# Minibinder edits against a RelE-family toxin

The target was the toxin component of a toxin-antitoxin system, RelE family, from Bacteroidota.

Target sequence: MKVKWAHKAKIDYVDTLSYWKDRNGSTLYPQKIDTAVLKLEKEIAANPYFLAKYNNNLNLYRRSLMRGKYYLYYHIDEYNGVITIARFRSARQIPL

Starting binder sequence: NPSPEEIERNKAFIKEVLGMTADEFEKLLEKGIEEAPKMSSSEAKSLVDVLKEALRQQVASMEDISMADIFKLFQLLMQILDIYLAMQ

Modelled complex:
Amino acid sequence: MKVKWAHKAKIDYVDTLSYWKDRNGSTLYPQKIDTAVLKLEKEIAANPYFLAKYNNNLNLYRRSLMRGKYYLYYHIDEYNGVITIARFRSARQIPL
Amino acid sequence: NPSPEEIERNKAFIKEVLGMTADEFEKLLEKGIEEAPKMSSSEAKSLVDVLKEALRQQVASMEDISMADIFKLFQLLMQILDIYLAMQ
């Protein structure tokens, strides 16, 4: 299926990368996040329901990355064949 | 460490991919370069925050940008900022 990122999810992602660059003074950890996100995006595109947890209140699926440090939240539109990444959040943030 | 030629090629890439006007992006970079020799560490941090916000807004406005291109843009901006701050 095709994967797209919502406006807010792109902001979430950039904010996370910037936070760690500022804190660490390098893009090494941001690079690890990027690698993990791209890998999980491909996995979701191939098998959208695999290892996903569903939140009924939000109508979103959730998968973790980097041993549970981050979550991708996404909507699955089977009719149009589109997955939309709605949020990218740290596990340290308050749950959606 | 990027050369001046690499910086110029990277500016052209950002302009082409993002649709940002040359004036908007160049004003952000020129503001940073012009202000650096006169800045305290607090002022340099504020400039970094302005450039990060510009990246954030540009990424948010683009409907079809890939996540790989977002990361390339992030890396490019951070490399430019690192060079800029090192010149102090």
């Amino acid at each position: 299926m095709k994967v797209k990122w919502a406006h807010k999810a792109k902001i979430d992602y950039v904010d996370t990368l910037s936070y760690w660059k500022d804190r660490n003074g390098s893009t090494l950890y941001p690079q690890k996040i990027d690698t993990a996100v791209l890998k999980l995006e491909k996995e979701i595109a191939a098998n959208p329901y695999f290892l996903a947890k569903y939140n009924n209140n939000l109508n979103l699926y959730r998968r973790s990355l980097m041993r549970g440090k981050y979550y991708l939240y996404y909507h699955i539109d089977e009719y149009n064949g589109v997955i939309t990444i709605a949020r990218f959040r740290s596990a340290r943030q308050i749950p959606l | 460490n990027p050369s001046p030629e690499e910086i110029e090629r990277n500016k052209a890439f950002i302009k082409e991919v993002l649709g940002m006007t040359a004036d908007e992006f160049e004003k952000l970079l020129e503001k940073g370069i012009e202000e650096a020799p006169k800045m305290s560490s607090s002022e340099a941090k504020s400039l970094v925050d302005v450039l990060k916000e510009a990246l954030r807004q540009q990424v948010a406005s683009m409907e079809d940008i890939s996540m790989a291109d977002i990361f390339k843009l992030f890396q490019l901006l951070m490399q430019i900022l690192d060079i800029y701050l090192a010149m102090q």

Nothing was assayed: all structures and effects on binding are model predictions.

## Round 1: F74W

With F74W, the binder was predicted to bind much more tightly, and this variant became the current lead. In binder helix 4, Phe74 had rested against the target's Leu17, Ser18, Lys21, Thr27 and Pro30. Trp74 kept that packing and added a hydrogen bond to Ser18. The indole probably suited this partly polar patch because it offers both a broad nonpolar face and an NH donor.

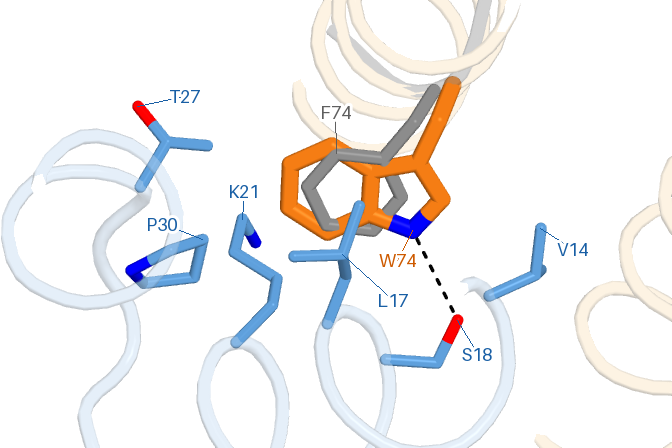
F74W beside target Val14, Leu17, Ser18, Lys21, Thr27 and Pro30, with the old side chain gray, the new one orange and target residues blue. Throughout, dashed lines are the polar contacts of just the one model drawn; some don't hold up in repeat predictions, and the text doesn't count them.

## Round 2: M62K + E63P + L76K + L81Q

The calculation favored M62K + E63P + L76K + L81Q, and all were carried forward. In the binder's loop, Lys62 preserved the backbone hydrogen bond to target Lys10, which Pro63, like Glu63, only grazed. In helix 4, position 76 stayed off the interface, while Gln81 formed a hydrogen bond to target Asp22 that leucine could not offer. Binder Val59 gained packing against Lys10, and Ala60 lost its backbone bond to target His7. The new Asp22 bond may have helped, but no edit was tested alone.

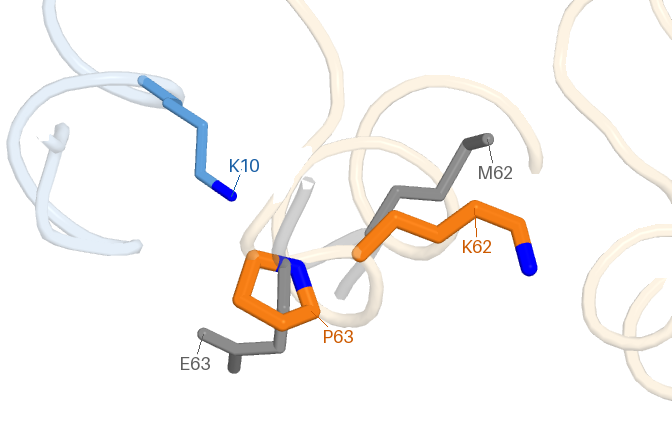
M62K and E63P with target Lys10.

## Round 3: S61K

S61K was predicted to be deleterious and was not kept. Neither side chain at this helix 3 position held a steady target contact. Nearby, the backbone hydrogen bonds from binder Val59 and Lys62 to target Lys10 gave way to one from Ile65, and Val59 settled against target Ile11. The cost may therefore have come indirectly, through a rearranged loop.

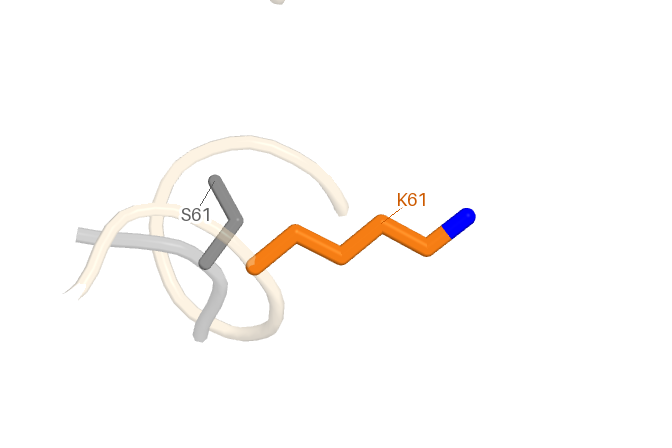
S61K, with no target residue near enough to draw.

## Round 4: A22E

A22E was predicted to stabilize the complex and joined the current lead. Binder position 22, in helix 2, had no lasting contact with the target before or after. Elsewhere, the salt bridge between binder Lys52 and target Asp22 reappeared, and Val59 lost its packing against target Lys10. These distant changes did not clearly explain the gain.

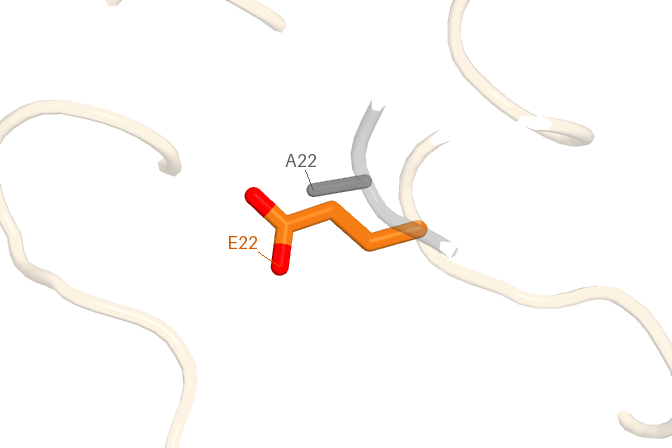
A22E, with no target residue within drawing range.

## Round 5: Q81R

The calculation strongly disfavored Q81R. In helix 4, arginine replaced the hydrogen bond to target Asp22 with a salt bridge, but also brought positive charge close to target Lys21. Binder Met78 lost contact with target Thr27. Repulsion plausibly outweighed the new ion pair, so the neutral Gln81 was retained.

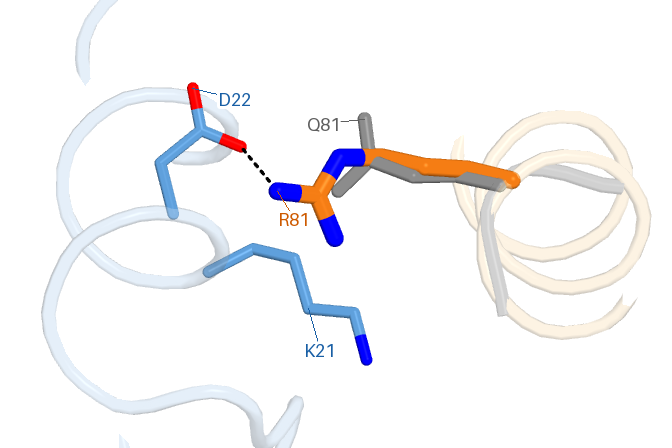
Q81R with target Lys21 and Asp22.

## Round 6: W74M

W74M was predicted to bind far more weakly than the current lead, and Trp74 stayed. Of the target patch under the indole, Met74 reached only Leu17, and the Ser18 hydrogen bond vanished. The binder shifted, trading backbone bonds to target Lys10 for bonds to His7. A slender, flexible side chain apparently could not replace the ring's coverage.

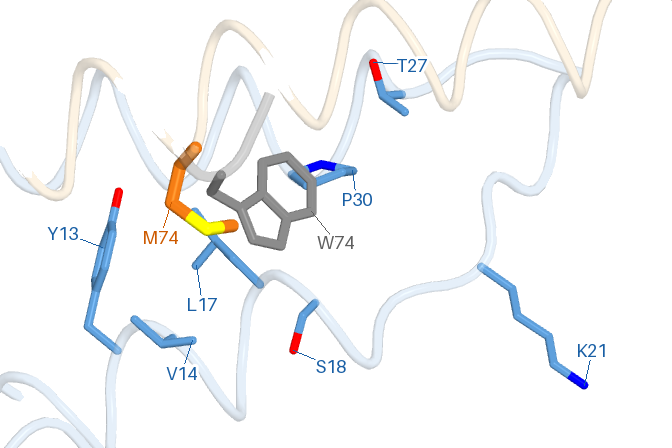
W74M with target Tyr13, Val14, Leu17, Ser18, Lys21, Thr27 and Pro30.

## Round 7: D69N

D69N was predicted to be neutral and was not adopted. Neither aspartate nor asparagine at this helix 4 position engaged the target steadily, which may be why removing the charge mattered so little.

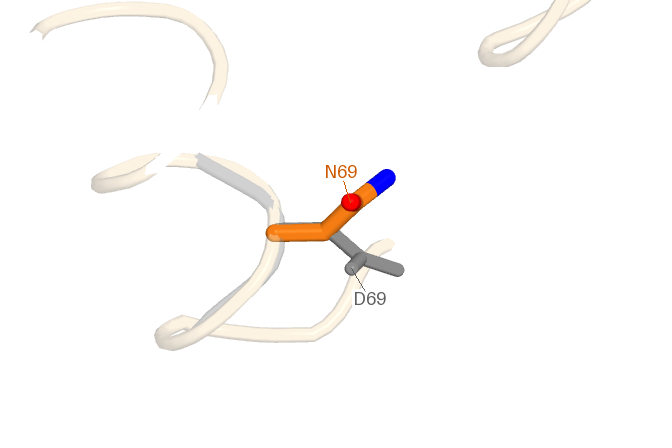
D69N, with no target residue close enough to show.

## Round 8: R56G

R56G was predicted to destabilize the complex and was set aside. Arg56, in binder helix 3, had formed a salt bridge with target Asp15, and glycine left nothing in its place. Binder Lys52 also lost its bridge to target Asp22, Ala60 left target Ile11, and contacts around target Lys10 were reshuffled. Both the missing ion pairs and glycine's poor helix propensity may have contributed.

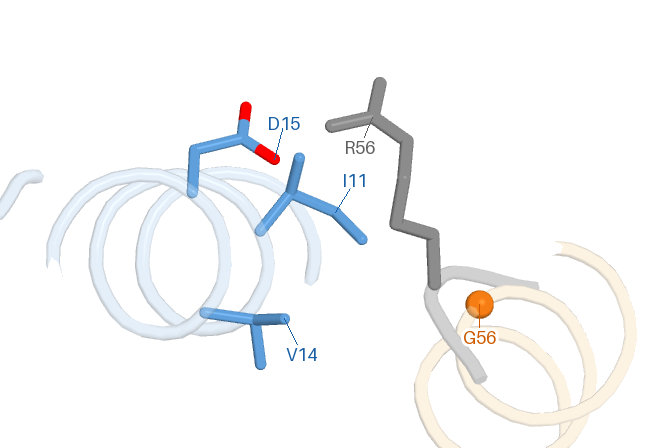
R56G with target Ile11, Val14 and Asp15.

## Round 9: A60M + M67V + W74K + D82Q

A60M + M67V + W74K + D82Q was predicted to be severely damaging and was dropped. The model could not place this binder reliably, so its contacts were unknown. The edits replaced residues that had engaged target Ile11 (Ala60), Trp5 and Tyr13 (Met67), the Leu17 and Ser18 patch (Trp74), and Lys21 (Asp82). Disturbing so much of the interface at once may have left no preferred way to dock.

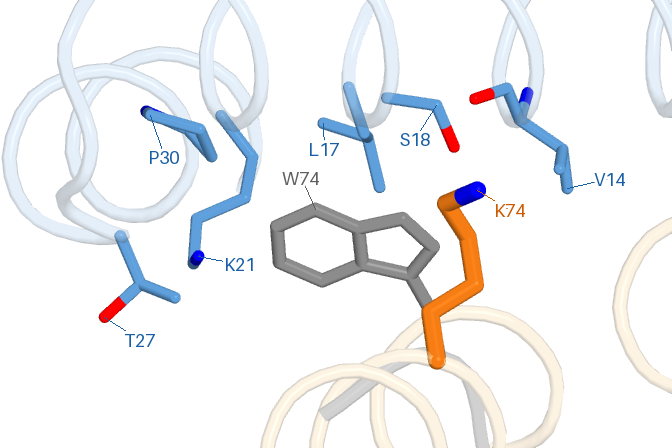
W74K, with the variant laid onto the earlier design's pose, beside target Val14, Leu17, Ser18, Lys21, Thr27 and Pro30.

## Round 10: A60S + W74F + D82N + L85F

For A60S + W74F + D82N + L85F, predicted binding was much weaker, and the current lead stood. Phe74 covered target Leu17, Ser18 and Pro30 but lost Lys21, Thr27 and the Ser18 hydrogen bond. In helix 4, Asn82 reduced the salt bridge with Lys21 to a hydrogen bond, and Phe85 only brushed that lysine, as leucine had. Ser60 still lay against target Ile11. Reversing round 1 was a likely contributor, though not an isolated one.

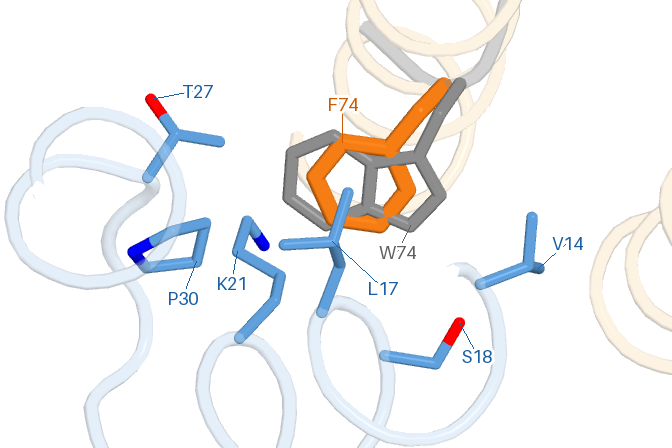
W74F with target Val14, Leu17, Ser18, Lys21, Thr27 and Pro30.

## Round 11: P63W

P63W was disfavored by the calculation, so proline remained. Despite its size, tryptophan in this loop position merely skimmed target Lys10, as proline had. Binder Val59 and Lys62 both lost their backbone hydrogen bonds to Lys10, suggesting that proline's rigidity helped shape the loop for them.

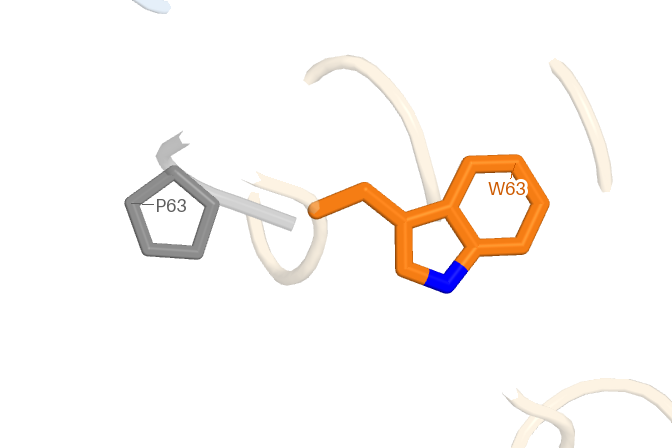
P63W, with the old binder laid onto the new pose and no target residue near enough to draw.

## Round 12: L55F + R56K + W74F + D82E

L55F + R56K + W74F + D82E was predicted to destabilize the complex greatly and was discarded. Phe55, in helix 3, met target Val14 as leucine had. Lys56 and Glu82 preserved the salt bridges to target Asp15 and Lys21 and added some packing. Phe74, however, lacked the Ser18 hydrogen bond and the Thr27 contact. With the charge pairs intact, losing tryptophan was the likeliest cause, though the other edits could not be cleared.

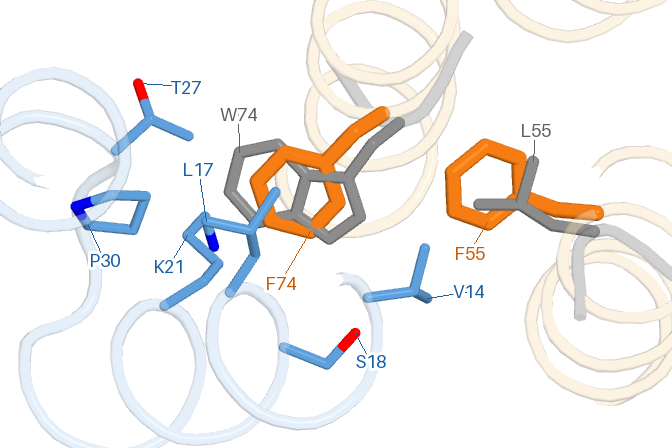
W74F and L55F with target Val14, Leu17, Ser18, Lys21, Thr27 and Pro30.

## Round 13: R56V + M67A + M78Q + Q81R

The set R56V + M67A + M78Q + Q81R was predicted to be highly deleterious and went no further. Val56 touched target Ile11 but gave up the Asp15 bridge, which binder Lys52 took over at the expense of Asp22. In helix 4, Ala67 kept target Trp5 but lost Tyr13, while Gln78 preserved methionine's packing against Lys21 and Thr27. Arg81 again paired with Asp22 close to the positive Lys21, an edit that had been very costly by itself.

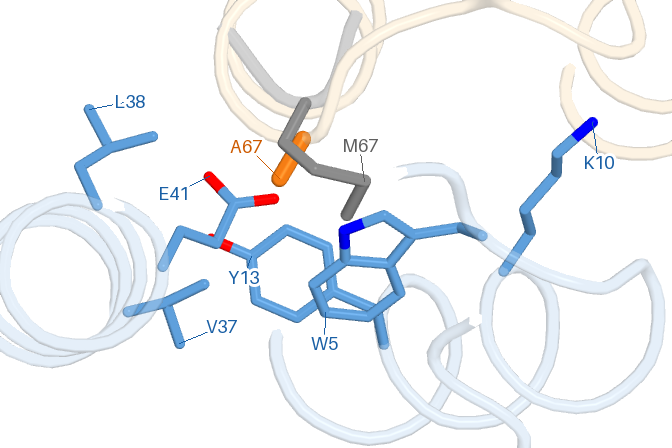
M67A with target Trp5, Lys10, Tyr13, Val37, Leu38 and Glu41.

## Round 14: A60G + P63R + F71E + D82A

A60G + P63R + F71E + D82A was heavily disfavored and was not carried forward. Phe71, in helix 4, had spanned target Leu17, Pro30, Gln31 and Asp34, whereas Glu71 only grazed Tyr13. A carboxylate was probably ill suited to nonpolar surface bordered by an aspartate. Ala82 lost the Lys21 bridge, and Gly60 hardly reached Ile11. Arg63 hydrogen-bonded to target His7, but the binder shifted and lost its backbone bonds to Lys10.

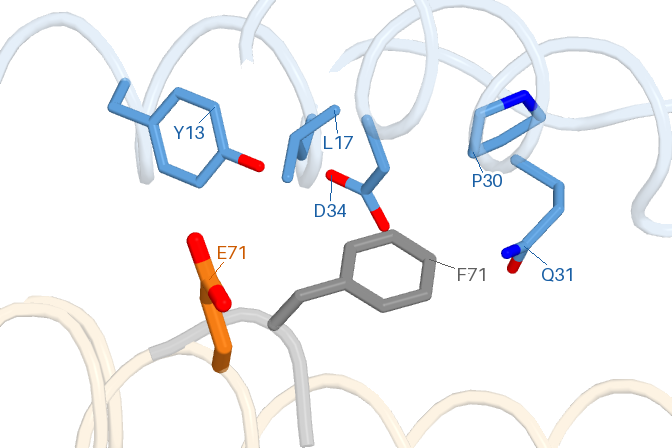
F71E with target Tyr13, Leu17, Pro30, Gln31 and Asp34.

## Round 15: R56Q + A60G + F71I + M78Y

With R56Q + A60G + F71I + M78Y, the binder was predicted to bind much more weakly, leaving the current lead unchanged. Ile71 lay against target Tyr13 and abandoned phenylalanine's whole patch, hinting that hydrophobicity alone was insufficient. Gln56 lost the salt bridge to target Asp15, Gly60 slipped from Ile11, and Tyr78 exchanged target Thr27 for Ser18 while keeping Lys21. The penalty could not be divided among these edits.

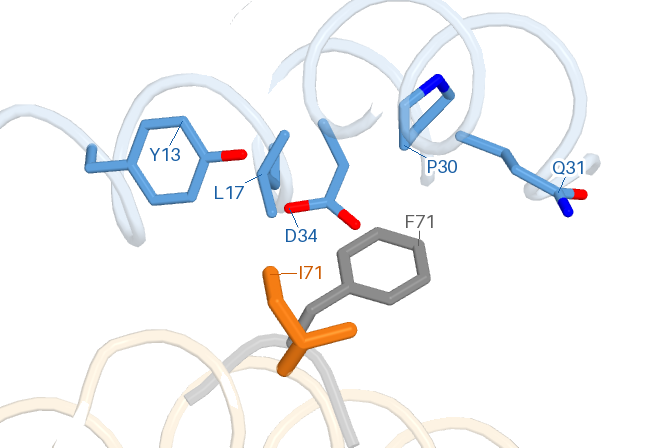
F71I with target Tyr13, Leu17, Pro30, Gln31 and Asp34.

## Round 16: K52R + R56E + A60Y + W74R

K52R + R56E + A60Y + W74R was predicted to be tolerated, ranking about level with the current lead without replacing it. The binder adopted a shifted pose. Arg74 kept target Leu17 and formed a salt bridge with Asp34. Glu56 left Asp15 to pack against Val14 and hydrogen-bond to Ser18, while Tyr60 lay along Ile11 and bonded to Asp15 and, through the backbone, His7. Arg52 traded the Asp22 bridge for packing against Lys21. Together, these new contacts apparently offset the loss of Trp74, the original salt bridges from helix 3 and the backbone bonds to Lys10.

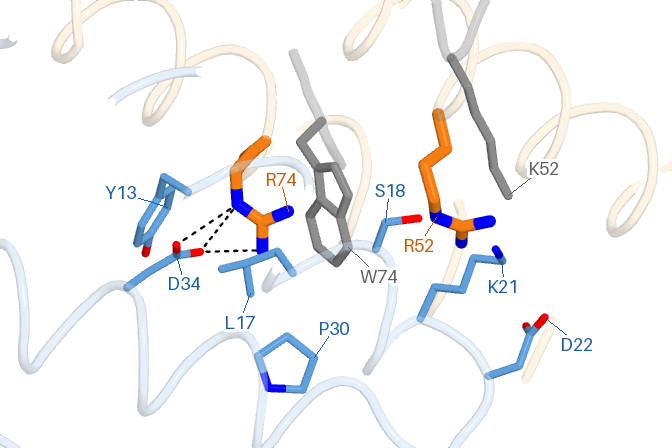
W74R and K52R with target Tyr13, Leu17, Ser18, Lys21, Asp22, Pro30 and Asp34.

## Round 17: A68L

A68L was predicted to leave binding essentially unchanged and was not kept. Both side chains at this helix 4 position made only glancing contact with target Leu38, so the extra bulk seemed to find nothing to fill.

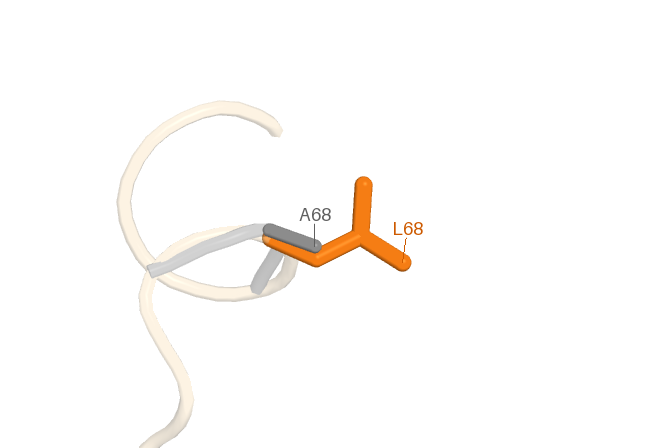
A68L, with no target residue close enough to draw.

## Round 18: F71L

F71L was predicted to be very damaging, and Phe71 was retained. Leu71 still touched target Asp34 but lost Leu17, Pro30 and Gln31. Binder Val59 and Lys62 also lost their backbone bonds to target Lys10, although Pro63 gained one. This lone edit supported the inference from the glutamate and isoleucine variants that the site called for the reach and flat face of an aromatic ring.

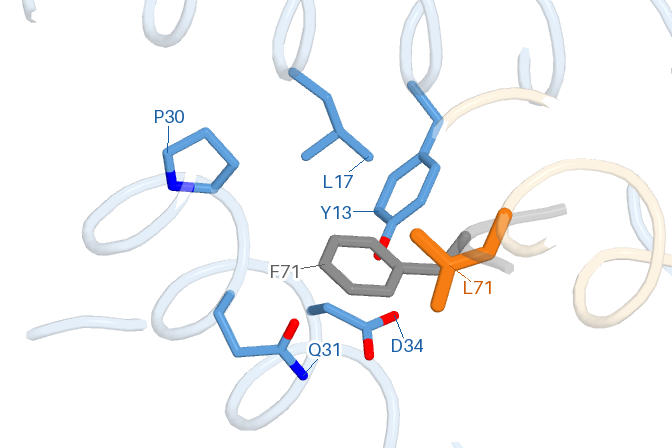
F71L with target Tyr13, Leu17, Pro30, Gln31 and Asp34.

## The best design

The best design was the lead from round 4, carrying A22E + M62K + E63P + F74W + L76K + L81Q. It was predicted to bind much more tightly than the starting binder, with a confidently modelled interface.

Final sequence: NPSPEEIERNKAFIKEVLGMTEDEFEKLLEKGIEEAPKMSSSEAKSLVDVLKEALRQQVASKPDISMADIFKLWQKLMQIQDIYLAMQ

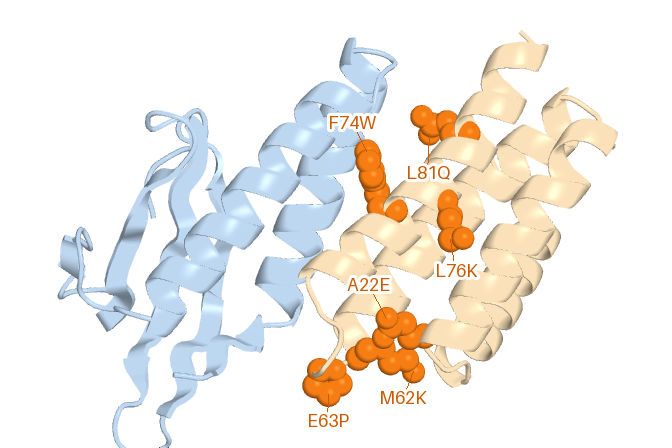
The whole final complex, with the target pale blue, the binder pale orange and side chains that differ from the start as orange spheres.

## What the predictions favored for this target

Above all, the predictions favored aromatic side chains on binder helix 4: Phe71 across target Leu17, Pro30, Gln31 and Asp34, and Trp74 over the adjoining patch, hydrogen-bonded to Ser18. Smaller replacements fared poorly. Arg74 was tolerated only alongside other edits in a different pose.

Further packing came from binder Leu55 on target Val14, Ala60 on Ile11, Met67 on Trp5 and Tyr13, Ile70 on Lys10 and Tyr13, and Met78 on Lys21 and Thr27. These mostly nonpolar positions were not tested singly, so their preferences remained less certain.

The favored pose paired binder Lys52 with target Asp22, Arg56 with Asp15, and Asp82 with Lys21. Position 81 did best with a neutral hydrogen-bond donor to Asp22. Backbone bonds from binder Val59 and Lys62 held target Lys10, apparently aided by Pro63.

The predictions argued against shrinking either aromatic residue, placing arginine at 81 beside target Lys21, putting glycine at 56, or unsettling the loop with lysine at 61 or tryptophan at 63.